A proline, set in a loop between a leucine and a serine, marks the site examined here on the GCN5 N-acetyltransferase from Alphaproteobacteria. The binder is a helical minibinder of 84 residues. All structures and binding outcomes described are computed predictions, and none comes from an assay.

Target sequence: MKDRIVVAPAATAADISAVADLFREFVFRIGREDGIDVGYQDFAGEMATFPDRFETLMLARVDGAPAAALGLKRLNETECELKRLYCRDAFRGLKLGEQLVARLIEEARARAFTTMRLDTHASMGHAIRLYESFGFLPSEPHNAPGNSCTMFFAKAL

Starting binder sequence: DDDEEFVEEIEELITEFFKAIEEQPGNDPFKGFDRMFKRYVKSVYRRLKNGKLTPADKPLVMRAFKWFLKMIKEMAKEAKKEAQ

Predicted starting complex, target first:
Amino acid sequence: MKDRIVVAPAATAADISAVADLFREFVFRIGREDGIDVGYQDFAGEMATFPDRFETLMLARVDGAPAAALGLKRLNETECELKRLYCRDAFRGLKLGEQLVARLIEEARARAFTTMRLDTHASMGHAIRLYESFGFLPSEPHNAPGNSCTMFFAKAL
Amino acid sequence: DDDEEFVEEIEELITEFFKAIEEQPGNDPFKGFDRMFKRYVKSVYRRLKNGKLTPADKPLVMRAFKWFLKMIKEMAKEAKKEAQ
């Protein structure tokens, strides 16, 4: 019996609240590991006006349960940023990251962005391989310097 | 063709990168930055081999490799100053 997966932009208040919870989980979990710096002050400001700093939010639900999310931010008129890809452990193995990234690329193209950028920590091997499978390539930094283990990627859309 | 010119350009940047790190003292003097660059090179060549590097990707790749070269040259200068 297959799980019922729905991947869509967060539209309802419940969807937005679910994405906020997932983003808090993401930041809390990576903040406990040495060498991962998400800029605590920036995240606090981001959540204080959530979701105002995002162009769109993507939510994956499995049998109605919030399972994974990511967000799209605008960097400038032609460039956007993939942020905060996170999947709860209970839902690993369902290729939710692939579905979320694929859908986010579609949303970025629909908004006429020509370049998508991201940063990630070098220890995030699964995420890095996923991004590479979508054609993301190494890139110069697009934001303020993180720690020495921050890696930057870009993809033409 | 465009791929041949692109490959020639990035190979020049790669050569300059490894020249800049040549004969540096110490154990891991670049804190893994050289290994990060090598991973990026492999990623770009894999995409070229598979036909998955679009014309729009090439300016982005060129910018990134130039940034890597700038950074390693700065790191090499700093390492020399600290050794004095």

The proline is target P138, and its loop runs from G135 to P141. In the starting model, binder helix 2 places Y40 against P138 and R47 against G135 and L137. On binder helix 3, D57 hydrogen-bonds to the backbone of target A156, L60 rests on T115 and A156, R63 pairs with E140, and W67 lies over E140 and P141. Each candidate is built on, and compared with, the best design so far, called the baseline. Substitutions always refer to the binder.

The first candidate carries Y40E, replacing the helix 2 tyrosine that lies against target P138. This variant is predicted to behave as a compromised binder. It yields no reliable bound arrangement, so its contacts cannot be assigned. A proline ring offers a nonpolar surface, which a charged carboxylate probably covers poorly.

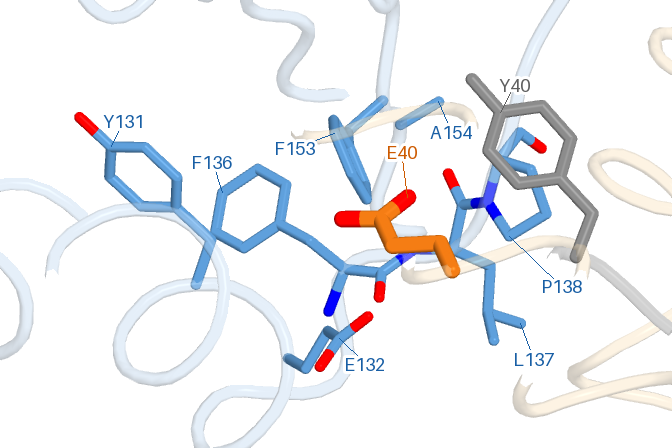
Y40E laid onto the earlier design's pose near target L137, P138 and F153, with the old side chain gray, the new one orange and target residues blue. Only one of the repeated predictions is pictured each time, with dashes for its possible hydrogen bonds; a bond that most other predictions lack is treated as absent in the text.

R63S alters the helix 3 arginine that forms a salt bridge with target E140 and sits near the like-charged R117. In terms of predicted binding, the substitution makes the binder inferior to the baseline. The complex can no longer be modelled with confidence. Serine gives up both length and charge, and either loss could matter in this design.

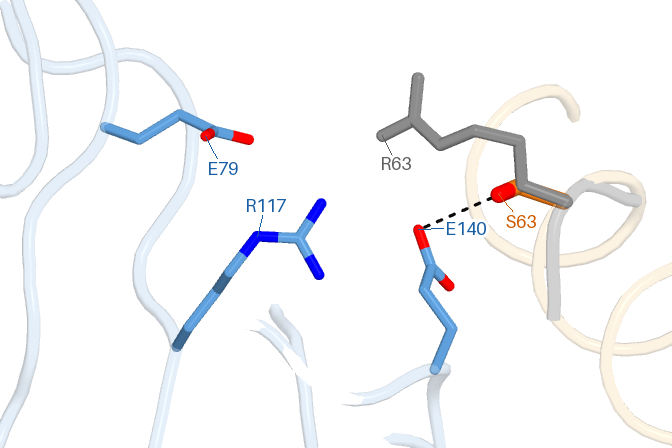
R63S with target E79, R117 and E140.

R39W+Y40L changes adjacent residues of helix 2, where R39 has no consistent target contact and Y40 covers P138. The variant is predicted to associate with the target far more readily than the baseline. W39 lies against target I128, E132 and M151 and hydrogen-bonds to E132, while L40 preserves the contact with P138. The indole plausibly helps by covering a largely nonpolar patch that the arginine left unused, although the two substitutions are not tested separately. Both are carried into the new baseline.

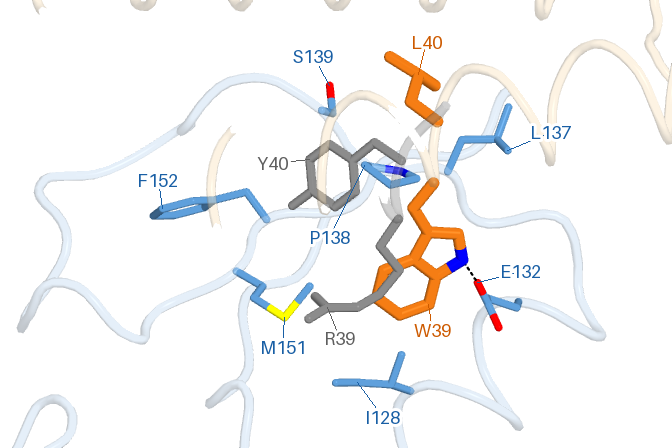
R39W+Y40L with target residues including I128, E132, P138 and M151.

V44I+L60I involves both contact helices. Binder V44 only grazes target L137, whereas L60 in this baseline rests on T115, K155 and A156. The variant is modelled as a weaker binder. I44 makes fuller contact with L137, but I60 retains only A156. Elsewhere, binder D57 loses its hydrogen bond to the A156 backbone, R47 shifts its backbone hydrogen bond from E132 to G135, L40 gains contact with L137, and F68 reaches P138. The losses around the target strands may outweigh the gains along the loop, but neither substitution can be blamed alone.

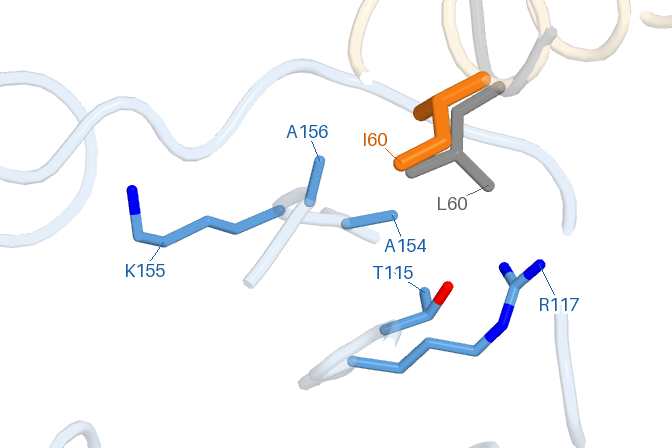
L60I with target residues including T115, K155 and A156.

R63K replaces an arginine that now forms salt bridges with target E79 and E140, lies against E140 and remains close to R117. In terms of expected binding, the variant is on par with the baseline. K63 keeps the packing and the salt bridge at E140, along with the proximity to R117, but does not pair with E79. That pairing therefore appears dispensable. The baseline retains arginine.

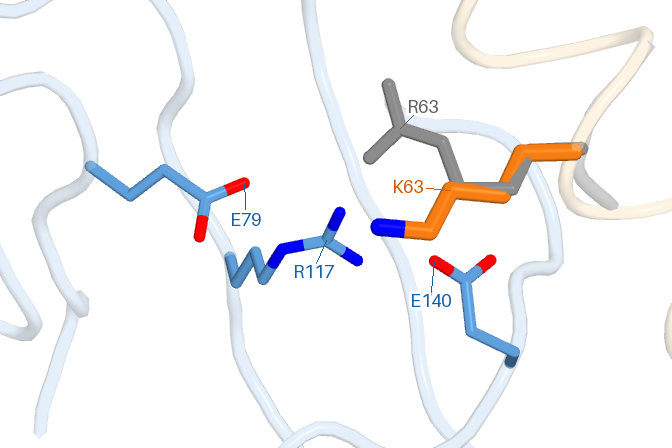
R63K with target E79, R117 and E140.

G32H adds a side chain in the loop before helix 2, where the glycine has no persistent contact with the target. The variant is predicted to associate about as readily as the baseline. H32 hydrogen-bonds to the backbone of target S148, and binder S43 gains a hydrogen bond to E132. These additions bring no evident benefit, possibly because bonds at an exposed edge merely replace bonds to water. The substitution is not kept.

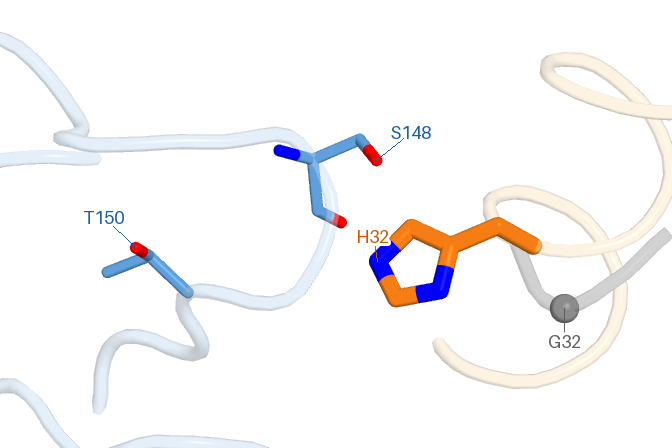
G32H with target S148 and T150.

L40I+R47D alters two residues of helix 2. L40 covers target P138, and R47 lies along G135 and L137 while donating a hydrogen bond to the E132 backbone. This variant is predicted to be a severely compromised binder, and no dependable complex emerges. Aspartate is too short to reproduce the arginine's packing and cannot donate its hydrogen bond. Isoleucine, which branches close to the backbone, may also fit P138 less well than leucine. Either or both could be responsible.

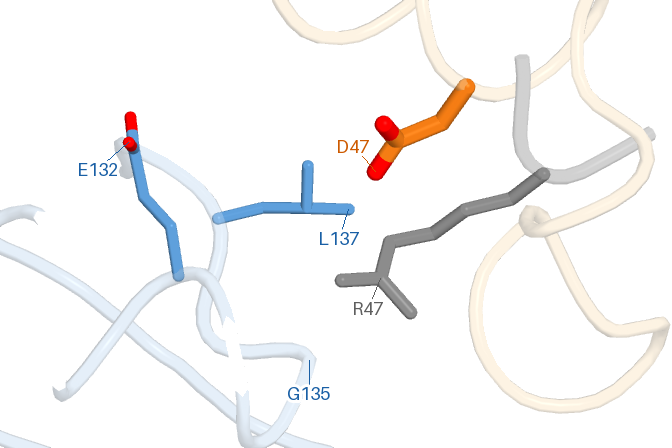
R47D with target E132, G135 and L137.

L40I+L60Y replaces the leucine on target P138 together with the leucine on T115, K155 and A156. The pair makes the binder far inferior to the baseline in computed binding, and its placement on the target becomes uncertain. A tyrosine may be too bulky for the strand surface that L60 occupies. However, L40I is shared with the preceding candidate and could account for both results.

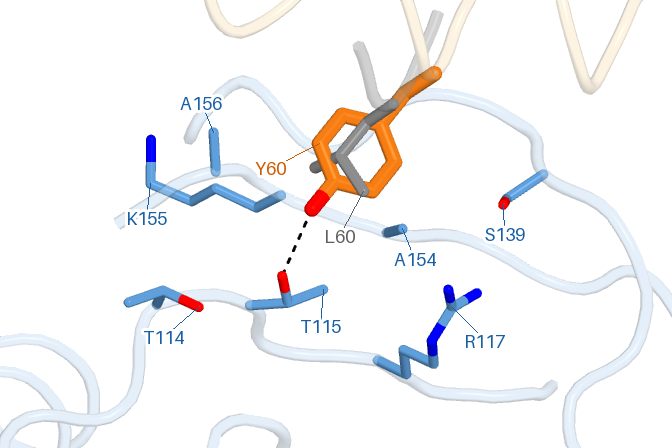
L60Y with target residues including T115, R117, K155 and A156.

R63E reverses the charge of the residue that bridges target E79 and E140 beside R117. The variant is expected to associate about as readily as the baseline. E63 forms neither salt bridge and only brushes E140, so a positive charge is apparently not required here. The contacts do not explain why glutamate is tolerated when serine was not. One possibility is that R63S was tested before R39W+Y40L, in a design with less support elsewhere. Arginine again remains.

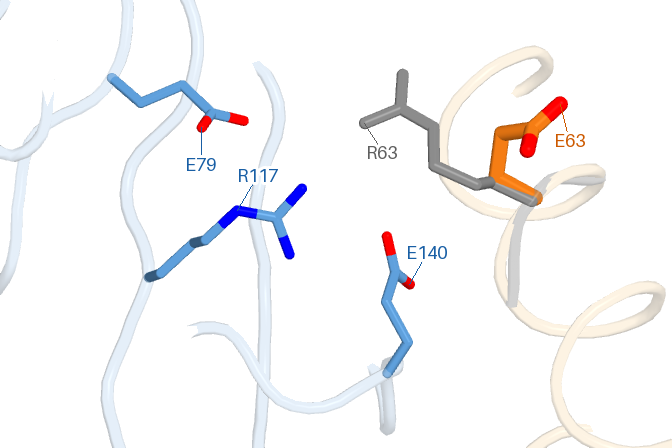
R63E with target E79, R117 and E140.

M36K replaces a helix 2 methionine that rests against target M151. The variant is predicted to behave as an improved binder. K36 gives up that contact and instead hydrogen-bonds to the backbone at target S148 and T150. Lysine has the reach and the terminal donor group to engage exposed loop carbonyls, and binder W39 already covers M151. Because H32 also reached S148 without benefit, the advantage probably depends on the particular geometry of the lysine's bonds. M36K joins the baseline.

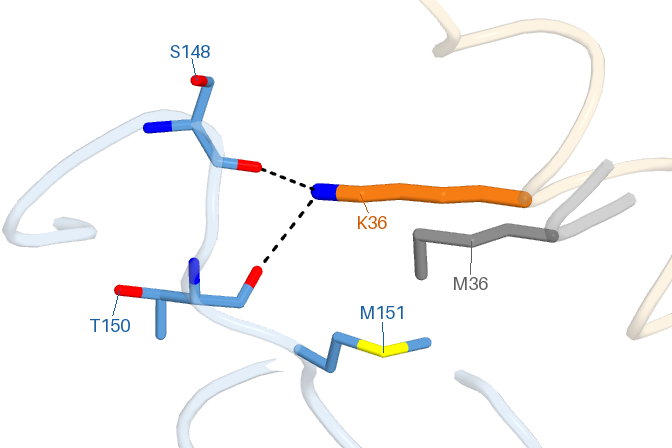
M36K with target S148, T150 and M151.

G32H+V61A combines the loop substitution, at a glycine with no regular target contact, with shortening of a helix 3 valine that lightly touches target L137. In terms of predicted binding, the variant falls far below the baseline, and no credible bound arrangement is found. G32H was neutral in the previous baseline, which directs suspicion toward V61A without isolating it. So marginal a contact does not explain the size of the loss, and V61 may instead support the packing of the binder's own helices.

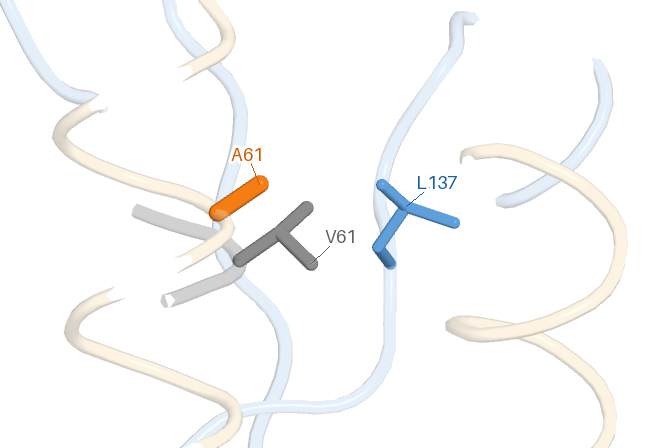
V61A laid onto the earlier design's pose, with target L137.

S43L enlarges a helix 2 serine that sits in faint contact with target E132, L137 and P138. The variant is predicted to associate far less readily than the baseline. The model no longer settles on a trustworthy complex. Position 43 lies between binder W39, L40 and R47 and faces the target loop, so a leucine probably lacks room and obstructs the approach of the helix.

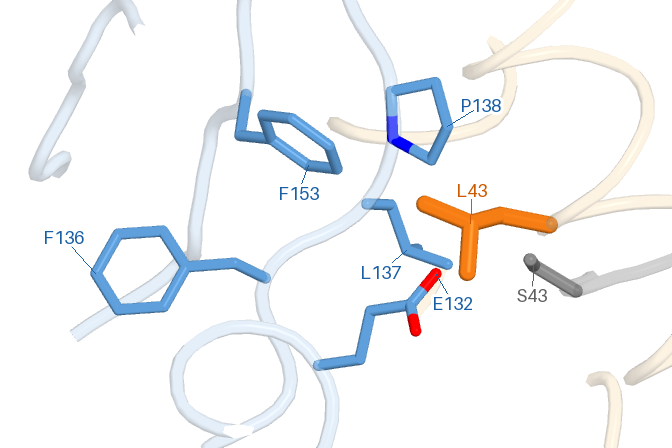
S43L laid onto the earlier design's pose, with target residues including E132, L137 and P138.

R63K is next applied to the baseline containing K36, in which R63 still pairs with target E79 and E140. The variant is modelled as a binder equivalent to the baseline. As before, lysine retains its packing and salt bridge at E140, stays near R117 and loses the E79 pairing. The agreement supports the inference that this pairing contributes little, and the baseline is unchanged.

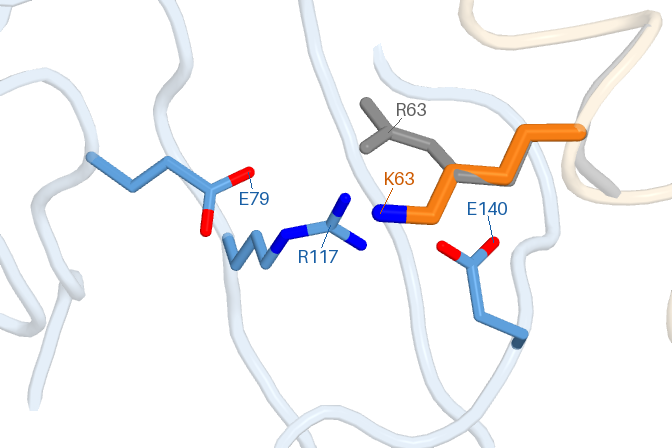
R63K with target E79, R117 and E140.

G32H+V44A changes the loop glycine, which has no lasting target contact, and the helix 2 valine at the edge of target L137. Together they leave expected binding on par with the baseline. H32 rests against target S148, and A44 still grazes L137. The valine's extra bulk thus seems unnecessary, unless the two effects cancel. The tolerance of H32 here also strengthens the case against V61A. Neither substitution is retained.

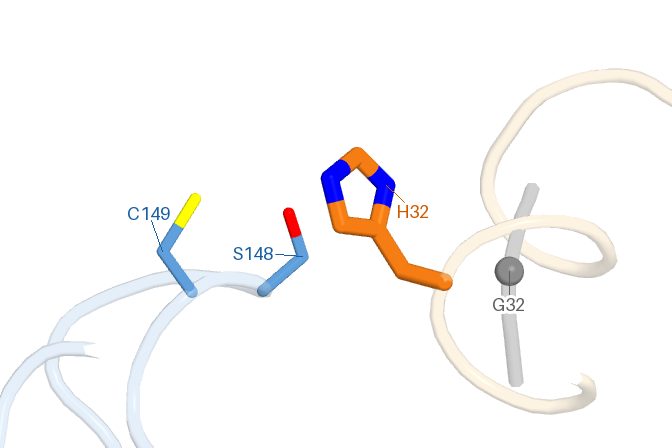
G32H with target S148 and C149.

W39M replaces the tryptophan that, in this baseline, covers target I128, E132, P138 and M151 and hydrogen-bonds to E132. The variant is predicted to associate about as readily as the baseline. M39 loses I128 and E132, including the hydrogen bond, but keeps P138 and M151 and adds F153. The position therefore seems to call for a sizeable hydrophobic side chain more than for the indole itself. W39 stays in the baseline.

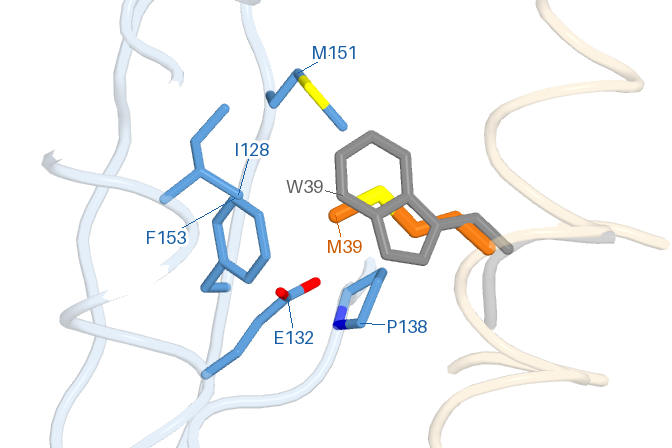
W39M with target I128, E132, P138, M151 and F153.

K42R exchanges basic residues at a helix 2 position that makes no sustained contact with the target. The variant is computed to bind comparably to the baseline. R42 likewise finds no partner, as is reasonable for a conservative change outside the interface, and it is not adopted.

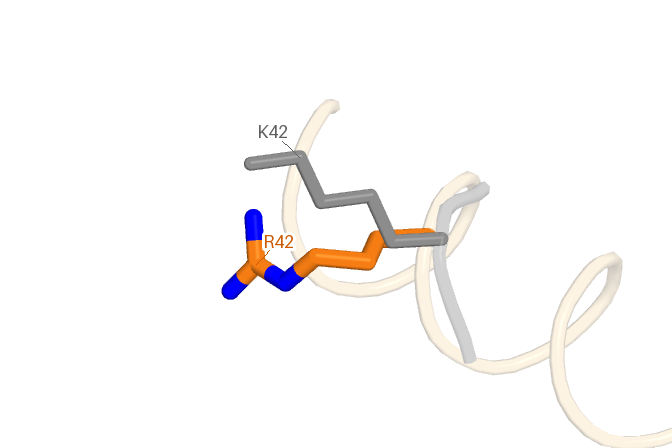
K42R, with no target residue close enough to be drawn.

G32H+S43L alters the non-contacting loop glycine and the serine that skims target E132, L137 and P138. In terms of predicted binding, this makes the binder far inferior to the baseline, with no well-defined complex. S43L alone has the same effect, so crowding at position 43 is the likely cause, and the histidine does not compensate.

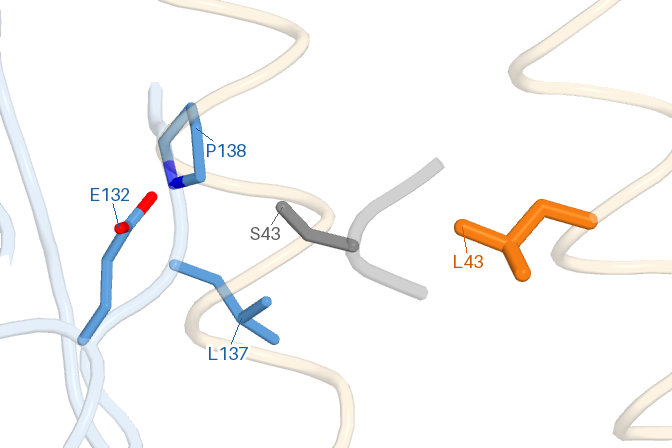
S43L laid onto the earlier design's pose, with target E132, L137 and P138.

The best design overall carries M36K+R39W+Y40L. It is predicted to bind far better than the starting design, and its interface is modelled with confidence.

Final binder sequence: DDDEEFVEEIEELITEFFKAIEEQPGNDPFKGFDRKFKWLVKSVYRRLKNGKLTPADKPLVMRAFKWFLKMIKEMAKEAKKEAQ

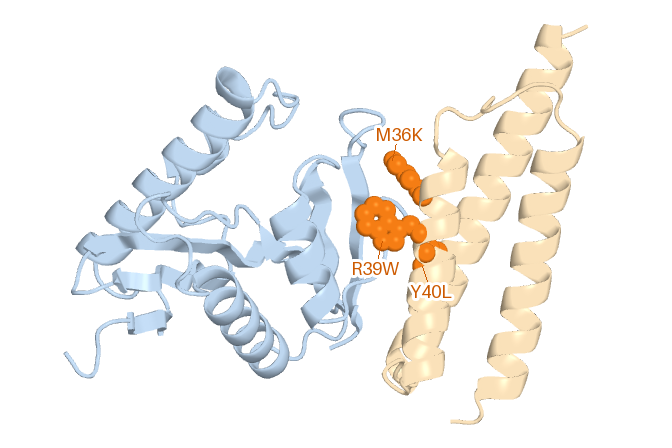
The whole final complex, with the target pale blue, the binder pale orange and the side chains that differ from the start as orange spheres.

The predictions favor a binder that covers target P138 and the adjacent nonpolar patch with hydrophobic residues from helix 2. Position 39 suits tryptophan or methionine, both of which reach P138 and M151, and position 40 suits leucine. On either side, long basic residues engage the target backbone: K36 at S148 and T150, and R47 at E132 and F136, with R47 also lying along G135 and L137. On helix 3, the favored design keeps L60 against T115, K155 and A156. It also keeps D57 bonded to the A156 backbone, A64 against S139 and W67 over E140 and P141, although these three are never varied. Position 63 accepts arginine, lysine or glutamate in the improved designs, and the changes tried at 32 and 42 offer no gain.

The predictions disfavor glutamate at position 40 and, most clearly, leucine at position 43, which probably needs to stay small. Serine at 63 is unfavorable at least in the starting design. V61A, R47D, L40I, V44I and the replacement of L60 by isoleucine or tyrosine also warrant caution, although each appears only in a combination predicted to weaken binding.